The target is a Pseudomonas protein, lysozyme inhibitor LprI-like N-terminal domain-containing protein.

Target sequence: MRHLALLLLGLCMAISAAESEDPCQQGSAMAANLCHGPAWQAAEDELQRSYDRLLSHFKEYEPELVVELRDAQRSWIRQREQSCSLYARSRVQGSPWTGFWAAQCMAEQARARAAWLKTMLEDEL

Starting minibinder: VDANVSDFSSPRFYRAFLAMIRSVRNGDGDDDDAVEEELSRFLSDFSDDEASFLMQMYRFYRS

Modelled complex:
């Protein structure tokens, strides 16, 4: 009876395994991008929200700074694009893995920029 | 720019990727086939490898 119960438990675990559909459990470049894509979008969304809050504050209370904030943000976007392309290409070129490394870099810099924009707004309040 | 060179690290690739995730999140009322046709036209300026990669990601997130 004990050997039969162990075999049944093993069969249940094997049967329940429609596993390996989770891209976070796979090693391909496609899987890595699918796994991390939602986190990259979340980082960009947080950056956009942090920028919009600071922009709205300047529009209401310091309208002379609106143009300067927009110009600084555009310059930062160009710098991030150049830096993250360089970083990714230094790791591997012409591959979906190049895209993965560029996206990881872009999202990490988005988080850092969002934090800086939030700090600037907090100092204004 | 060489149209046949795949540059997965380009800003265009990253922006297209994020736009596709947002398109899935905002694709209310649209037929999936109509969205895919429009997306295929948008991707026509990418290399075949880049476009195929982006379309596969869209189909994954749509599902």
């Amino acid at each position: 009876m004990r050997h039969l119960a162990l075999l049944l438990l093993g069969l249940c675990m094997a049967i329940s395994a429609a596993e390996s559909e989770d891209p976070c459990q796979q090693g391909s470049a496609m899987a890595a991008n699918l796994c991390h894509g939602p986190a990259w979008q979340a980082a960009e969304d947080e950056l956009q929200r942090s920028y919009d809050r600071l922009l709205s504050h300047f529009k209401e209370y310091e309208p002379e700074l609106v143009v300067e904030l927009r110009d600084a943000q555009r310059s930062w976007i160009r710098q991030r694009e150049q830096s993250c392309s360089l970083y990714a290409r230094s790791r591997v070129q012409g591959s979906p893995w190049t895209g993965f490394w560029a996206a990881q870099c872009m999202a990490e810099q988005a988080r850092a920029r969002a934090a800086w924009l939030k700090t600037m707004l907090e100092d204004e309040l | 720019v060489d149209a046949n060179v795949s540059d997965f690290s380009s800003p265009r690739f990253y922006r297209a990727f994020l736009a596709m995730i947002r398109s899935v999140r905002n694709g209310d009322g649209d037929d999936d086939d109509a969205v895919e046709e429009e997306l295929s036209r948008f991707l026509s300026d990418f290399s075949d490898d880049e476009a195929s990669f982006l379309m596969q990601m869209y189909r994954f997130y749509r599902s």

Every structure and every change in binding described here is a computational prediction, unconfirmed by measurement.

## Mutant 1: F8I/F60Y

The binder's loop residue F8 rests on target G94, S95 and P96, while F60 in helix 3 meets target P23 and L34. What does F8I/F60Y do?

Prediction: Binding is predicted to weaken, so the starting design remains the incumbent, the best so far. No reliable pose emerges, and the two mutations cannot be judged separately here.

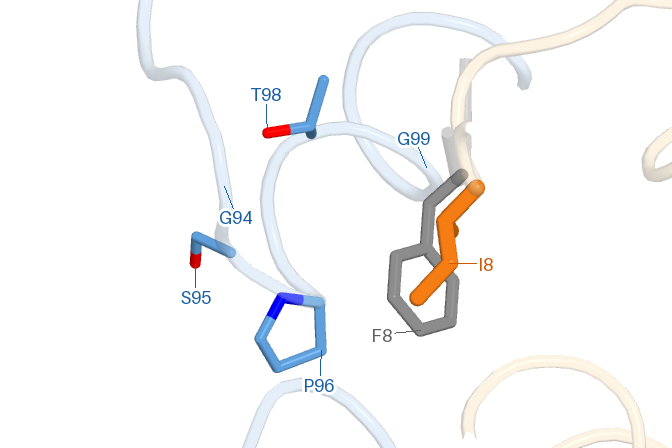
F8I near target G94, S95 and P96, with the old side chain gray, the new one orange and target residues blue. Throughout, dashed lines are the polar contacts of just the one model drawn; the text follows the consensus of the predictions, so the two can differ.

## Mutant 2: F8W

What if F8W alone replaces the phenyl ring lying against target G94, S95 and P96?

Prediction: Predicted affinity rises, and F8W is carried forward. W8 keeps those contacts and reaches target T98, while binder S9 gains contact with target S85. The broader indole ring probably covers this stretch of backbone and proline more fully.

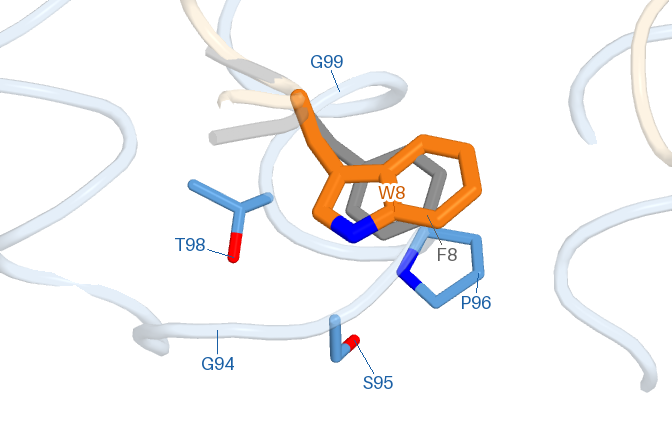
F8W beside target G94, S95, P96 and T98.

## Mutant 3: P11M/L18Q

In binder helix 1, P11 touches target E81, and L18 lies against target W40, Q41 and E44. How does P11M/L18Q fare?

Prediction: It is a far poorer predicted binder and is dropped. There is no trustworthy pose to inspect. Losing a rigid proline near the helix start could matter, as could placing a polar amide beside target W40.

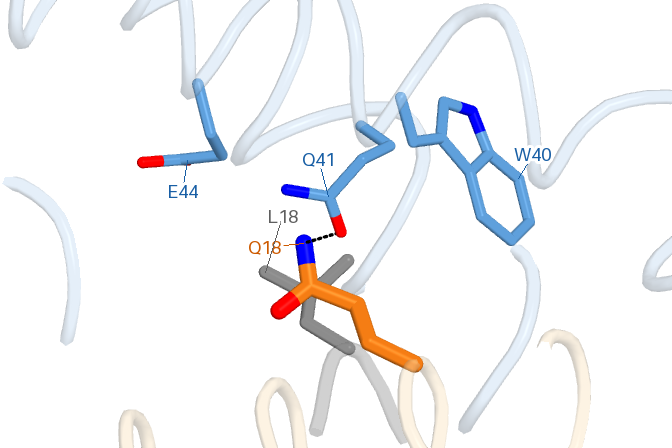
L18Q beside target W40, Q41 and E44.

## Mutant 4: M57L

M57, in binder helix 3, nestles against target M30 and L34. What happens with the similarly hydrophobic M57L?

Prediction: Predicted affinity falls, so M57 stays. The mutant cannot be placed with confidence, leaving the cause uncertain. Branched leucine may fit less easily than flexible methionine.

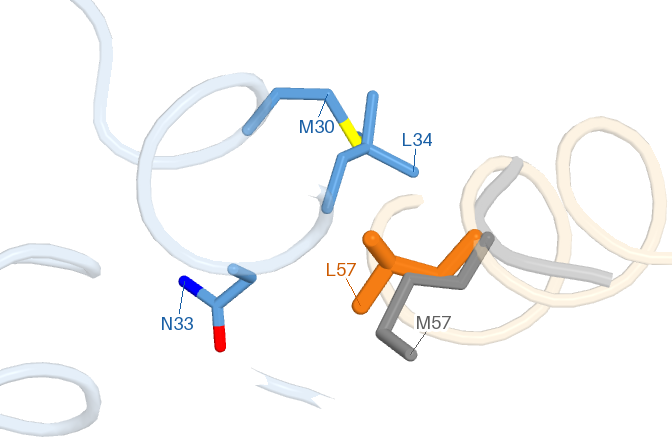
M57L beside target M30, N33 and L34.

## Mutant 5: F17L

F17, in binder helix 1, presses on target N33, G37 and W40. What comes of shrinking it with F17L?

Prediction: Predicted binding is much stronger, making this the new incumbent. L17 only grazes target N33, W40 and A103, so added contact does not explain the gain. Perhaps the phenyl ring was crowding the target helix.

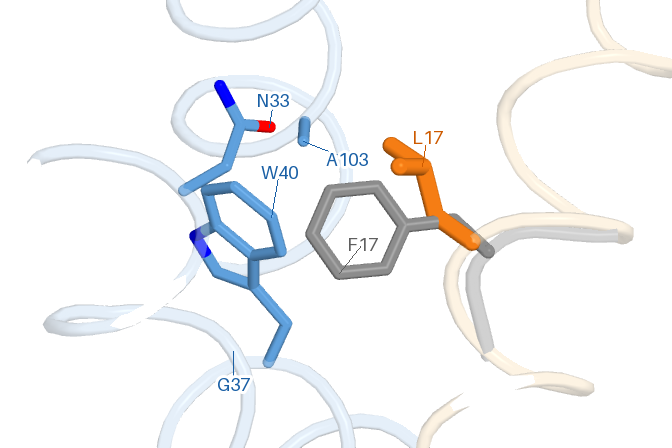
F17L among target N33, G37, W40 and A103.

## Mutant 6: F60Y

Binder F60 sits against target P23 and L34. What does F60Y, which adds a hydroxyl, do by itself?

Prediction: Predicted affinity is about the same, and the incumbent stands. Y60 touches the same residues, apparently gaining nothing from the hydroxyl. This points to F8I as the likelier problem in mutant 1, although the background has since changed.

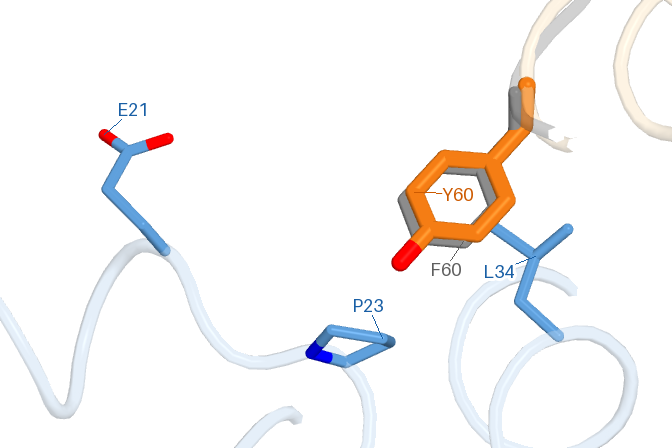
F60Y near target E21, P23 and L34.

## Mutant 7: S9V

The binder's loop residue S9 hydrogen-bonds to target S85. How does the nonpolar replacement S9V compare?

Prediction: Predicted binding is weaker, so S9 remains. V9 touches target S85, R89, T98 and A102, but the hydrogen bond disappears, as does the salt bridge from binder R15 to target E81. A branched side chain may be too bulky here and displace its neighbors.

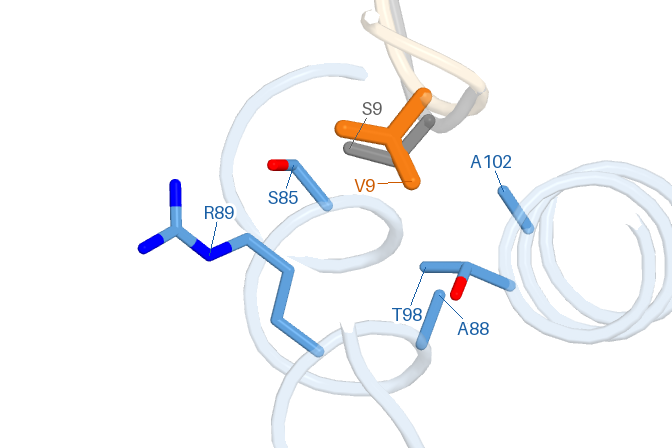
S9V among target S85, R89, T98 and A102.

## Mutant 8: L17V/F53M

Binder L17 brushes target N33, W40 and A103, while F53 in helix 3 fits against target A29, M30, N33 and P96. What is the effect of L17V/F53M?

Prediction: This is a poorer predicted binder, and neither mutation is kept. M53 loses target A29, though binder V17 and Y14 now lean on target W40, and binder I21 on target Q41. Losing the aromatic ring may outweigh those gains, but valine also suits helices less well than leucine.

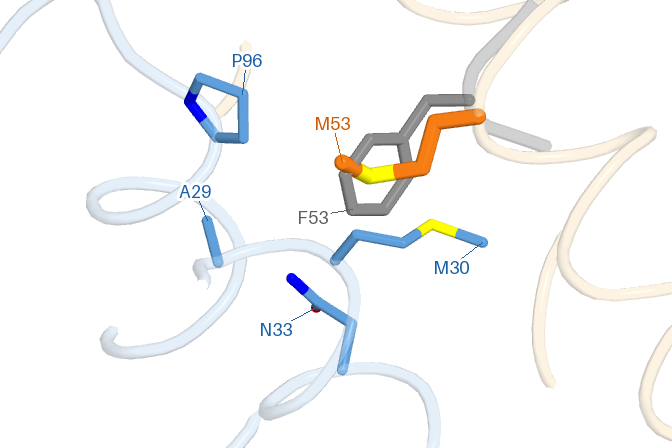
F53M beside target A29, M30, N33 and P96.

## Mutant 9: R25K/F53L

R25, in binder helix 1, just reaches target D45, and binder F53 spans target A29, M30, N33 and P96. Where does R25K/F53L lead?

Prediction: Predicted affinity falls sharply, leaving the incumbent in place. K25 finds no lasting partner, L53 retains only target M30 and P96, and binder Y61 slips off target P38. Both replacements are smaller, so lost reach at either position could be responsible.

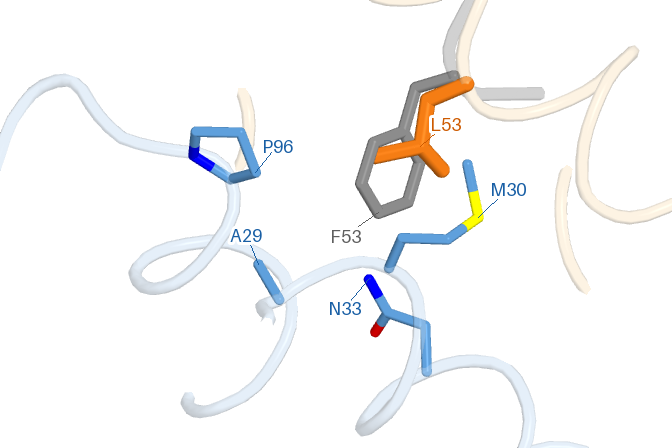
F53L beside target A29, M30, N33 and P96.

## Mutant 10: S9A

S9A removes the binder hydroxyl that bonds to target S85. Does that matter?

Prediction: Predicted binding is essentially unchanged, and the incumbent keeps S9. A9 lightly contacts target S85, A88, R89, T98 and A102. The hydrogen bond looks dispensable, suggesting that valine's trouble was its bulk.

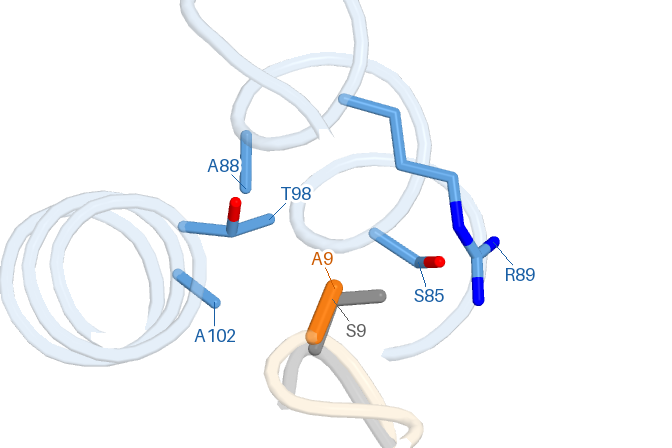
S9A among target S85, A88, R89, T98 and A102.

## Mutant 11: R22K/F53W

R22, in binder helix 1, hydrogen-bonds to target Q41, while binder F53 covers target A29, M30, N33 and P96. What follows from R22K/F53W?

Prediction: Predicted binding is far weaker, and the pair is discarded. K22 merely skims target Q41. W53 keeps the old ring's partners, but the binder shifts: its L17 settles on target W40, while its F60 and Y61 lose target P23 and P38, respectively. The larger ring may force that movement, though the lost hydrogen bond could also contribute.

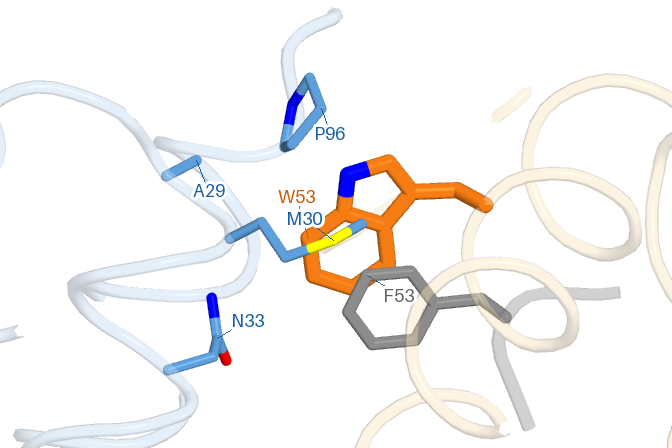
F53W beside target A29, M30, N33 and P96.

## Mutant 12: L18I/E38M

Binder L18 contacts target W40, Q41 and E44, whereas E38 in binder helix 2 has no consistent target partner. What does L18I/E38M bring?

Prediction: It is a better predicted binder, and both mutations join the incumbent. I18 keeps target W40 and E44, and M38 stays off the interface. Binder L17 now rests on target W40, while target Q41 gains contact with binder I21 and a hydrogen bond from binder R25. Isoleucine may let helix 1 seat more snugly, but an indirect effect of M38 cannot be excluded.

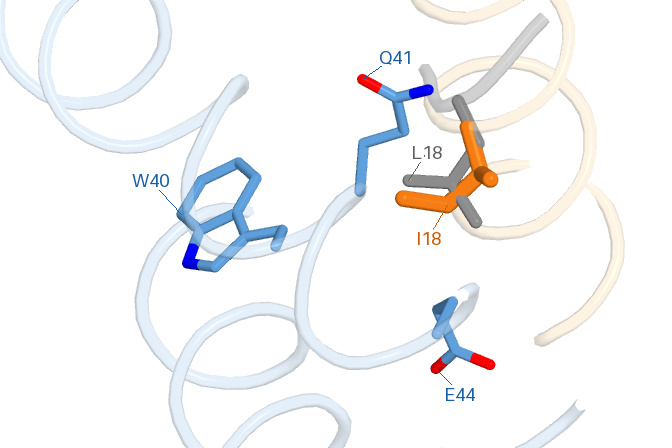
L18I beside target W40, Q41 and E44.

## Mutant 13: Y58A

Y58, in binder helix 3, makes no sustained contact with the target. What happens when Y58A removes its ring?

Prediction: Predicted affinity rises, and Y58A is adopted. A58 does not engage the target either, but binder R25 gains contact with target P38. The effect is presumably indirect, perhaps through alanine's preference for helices or a small adjustment within the binder.

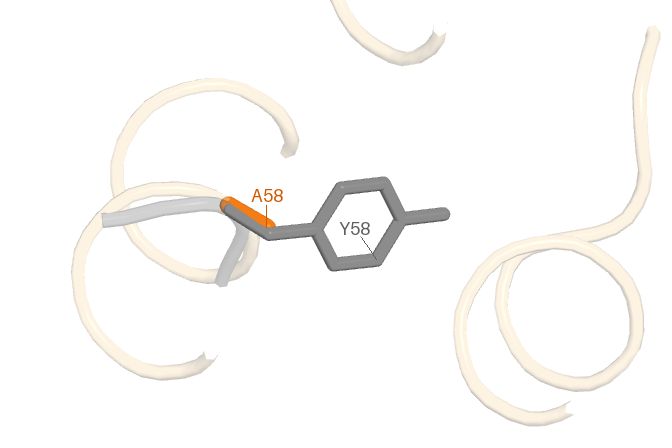
Y58A, with no target residue close enough to draw.

## Mutant 14: S52E/F60D

In binder helix 3, S52 has no regular target contact, and F60 lies on target P23 and L34. How do the added negative charges of S52E/F60D play out?

Prediction: Predicted binding weakens, so the incumbent holds. E52 finds no partner, D60 keeps only target L34, and binder Y61 loses target P38. Either reduced packing or extra charge near an acidic target could be the cause.

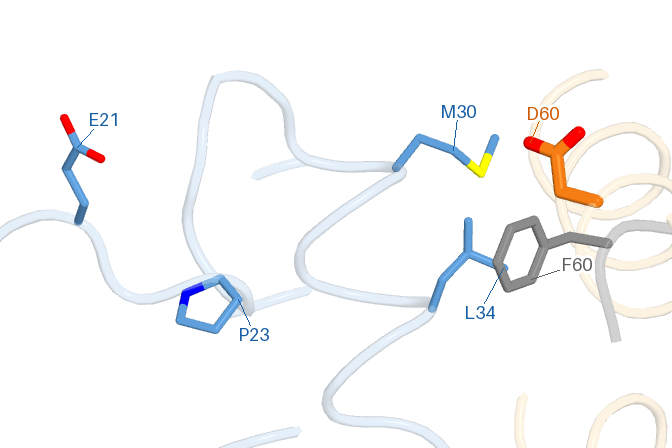
F60D near target E21, P23, M30 and L34.

## Mutant 15: Q56E

Q56, in binder helix 3, leans on target M30. What if Q56E turns its amide into a carboxylate?

Prediction: Predicted affinity holds roughly level, and Q56 is retained. E56 still meets target M30, so this contact probably depends more on shape than on charge.

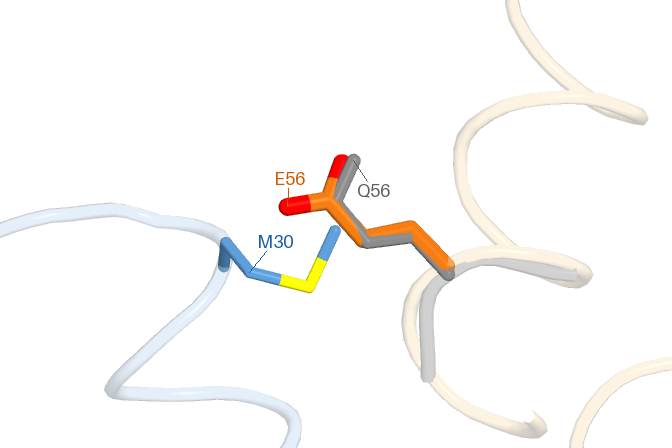
Q56E beside target M30.

## Mutant 16: V5P/S9G

In the binder's loop, V5 has no stable target contact, and S9 hydrogen-bonds to target S85. What results from V5P/S9G?

Prediction: The mutant is a comparable predicted binder and is not carried forward. P5 stays clear, and G9 only brushes target S85, T98, G99 and A102. This fits a tolerance for small residues at position 9, although the mutations could offset each other.

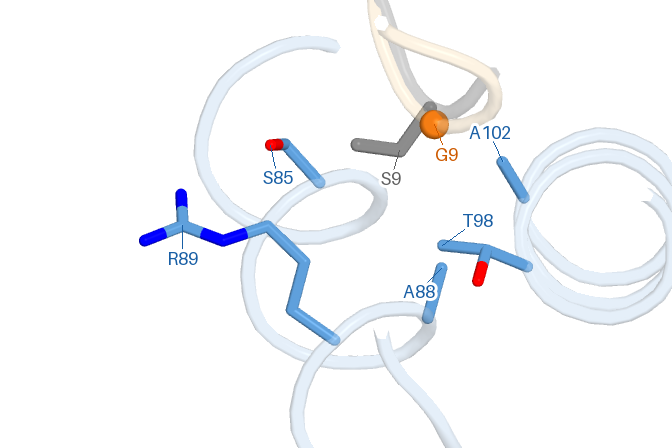
S9G among target S85, T98 and A102.

## Mutant 17: F60D

Binder F60 still rests on target P23 and L34. What does F60D do without S52E?

Prediction: Predicted binding is about as strong as before, and the incumbent stays. D60 again keeps only target L34, and binder Y61 again loses target P38, so the lost contacts appear expendable. Mutant 14's decline therefore probably involves S52E, alone or combined with F60D.

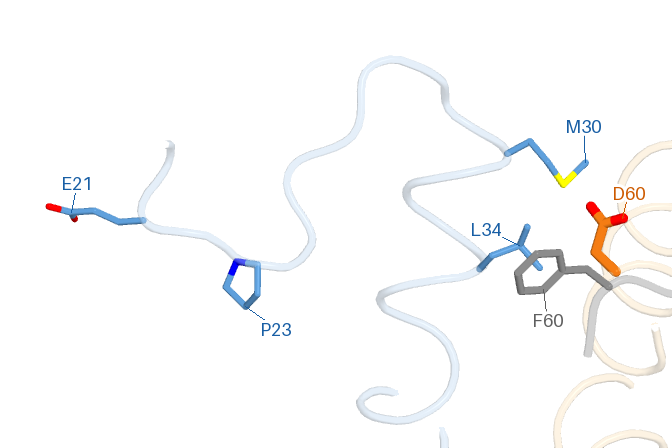
F60D near target E21, P23, M30 and L34.

## The final design

The best design carries F8W/F17L/L18I/E38M/Y58A. It is a far better predicted binder than the start, with a confidently modelled interface.

Final sequence: VDANVSDWSSPRFYRALIAMIRSVRNGDGDDDDAVEEMLSRFLSDFSDDEASFLMQMARFYRS

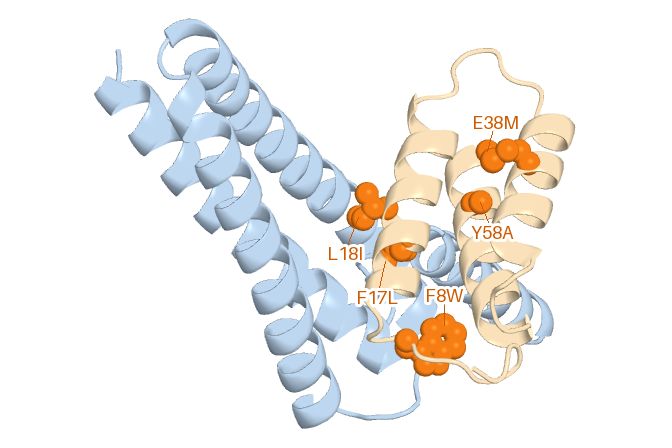
The final complex, with the target pale blue, the binder pale orange and side chains that differ from the start as orange spheres.

## What this target wants

In the binder's loop, the predictions favor tryptophan at position 8, covering target G94 to P96 and T98, followed by a small residue rather than valine at 9.

In helix 1 they strongly favor leucine over phenylalanine at 17, next to target W40. Isoleucine suits 18, though it was tested only with E38M, while P11M/L18Q is a pair to avoid. Polar links surround this patch: binder Y14, R15, R22 and R25 pair with target E44, E81, D45 and Q41, respectively, although none was mutated alone.

In helix 3 the predictions favor phenylalanine at 53 and methionine rather than leucine at 57, both against target M30 and N33. Every replacement of F53 lowers predicted affinity, though each came with a second mutation. Binder Y61 hydrogen-bonds to the backbone of target L34. Position 56 tolerates glutamate, and 60 accepts tyrosine or aspartate, but S52E/F60D is disfavored. Positions off the interface count too, with alanine favored over tyrosine at 58.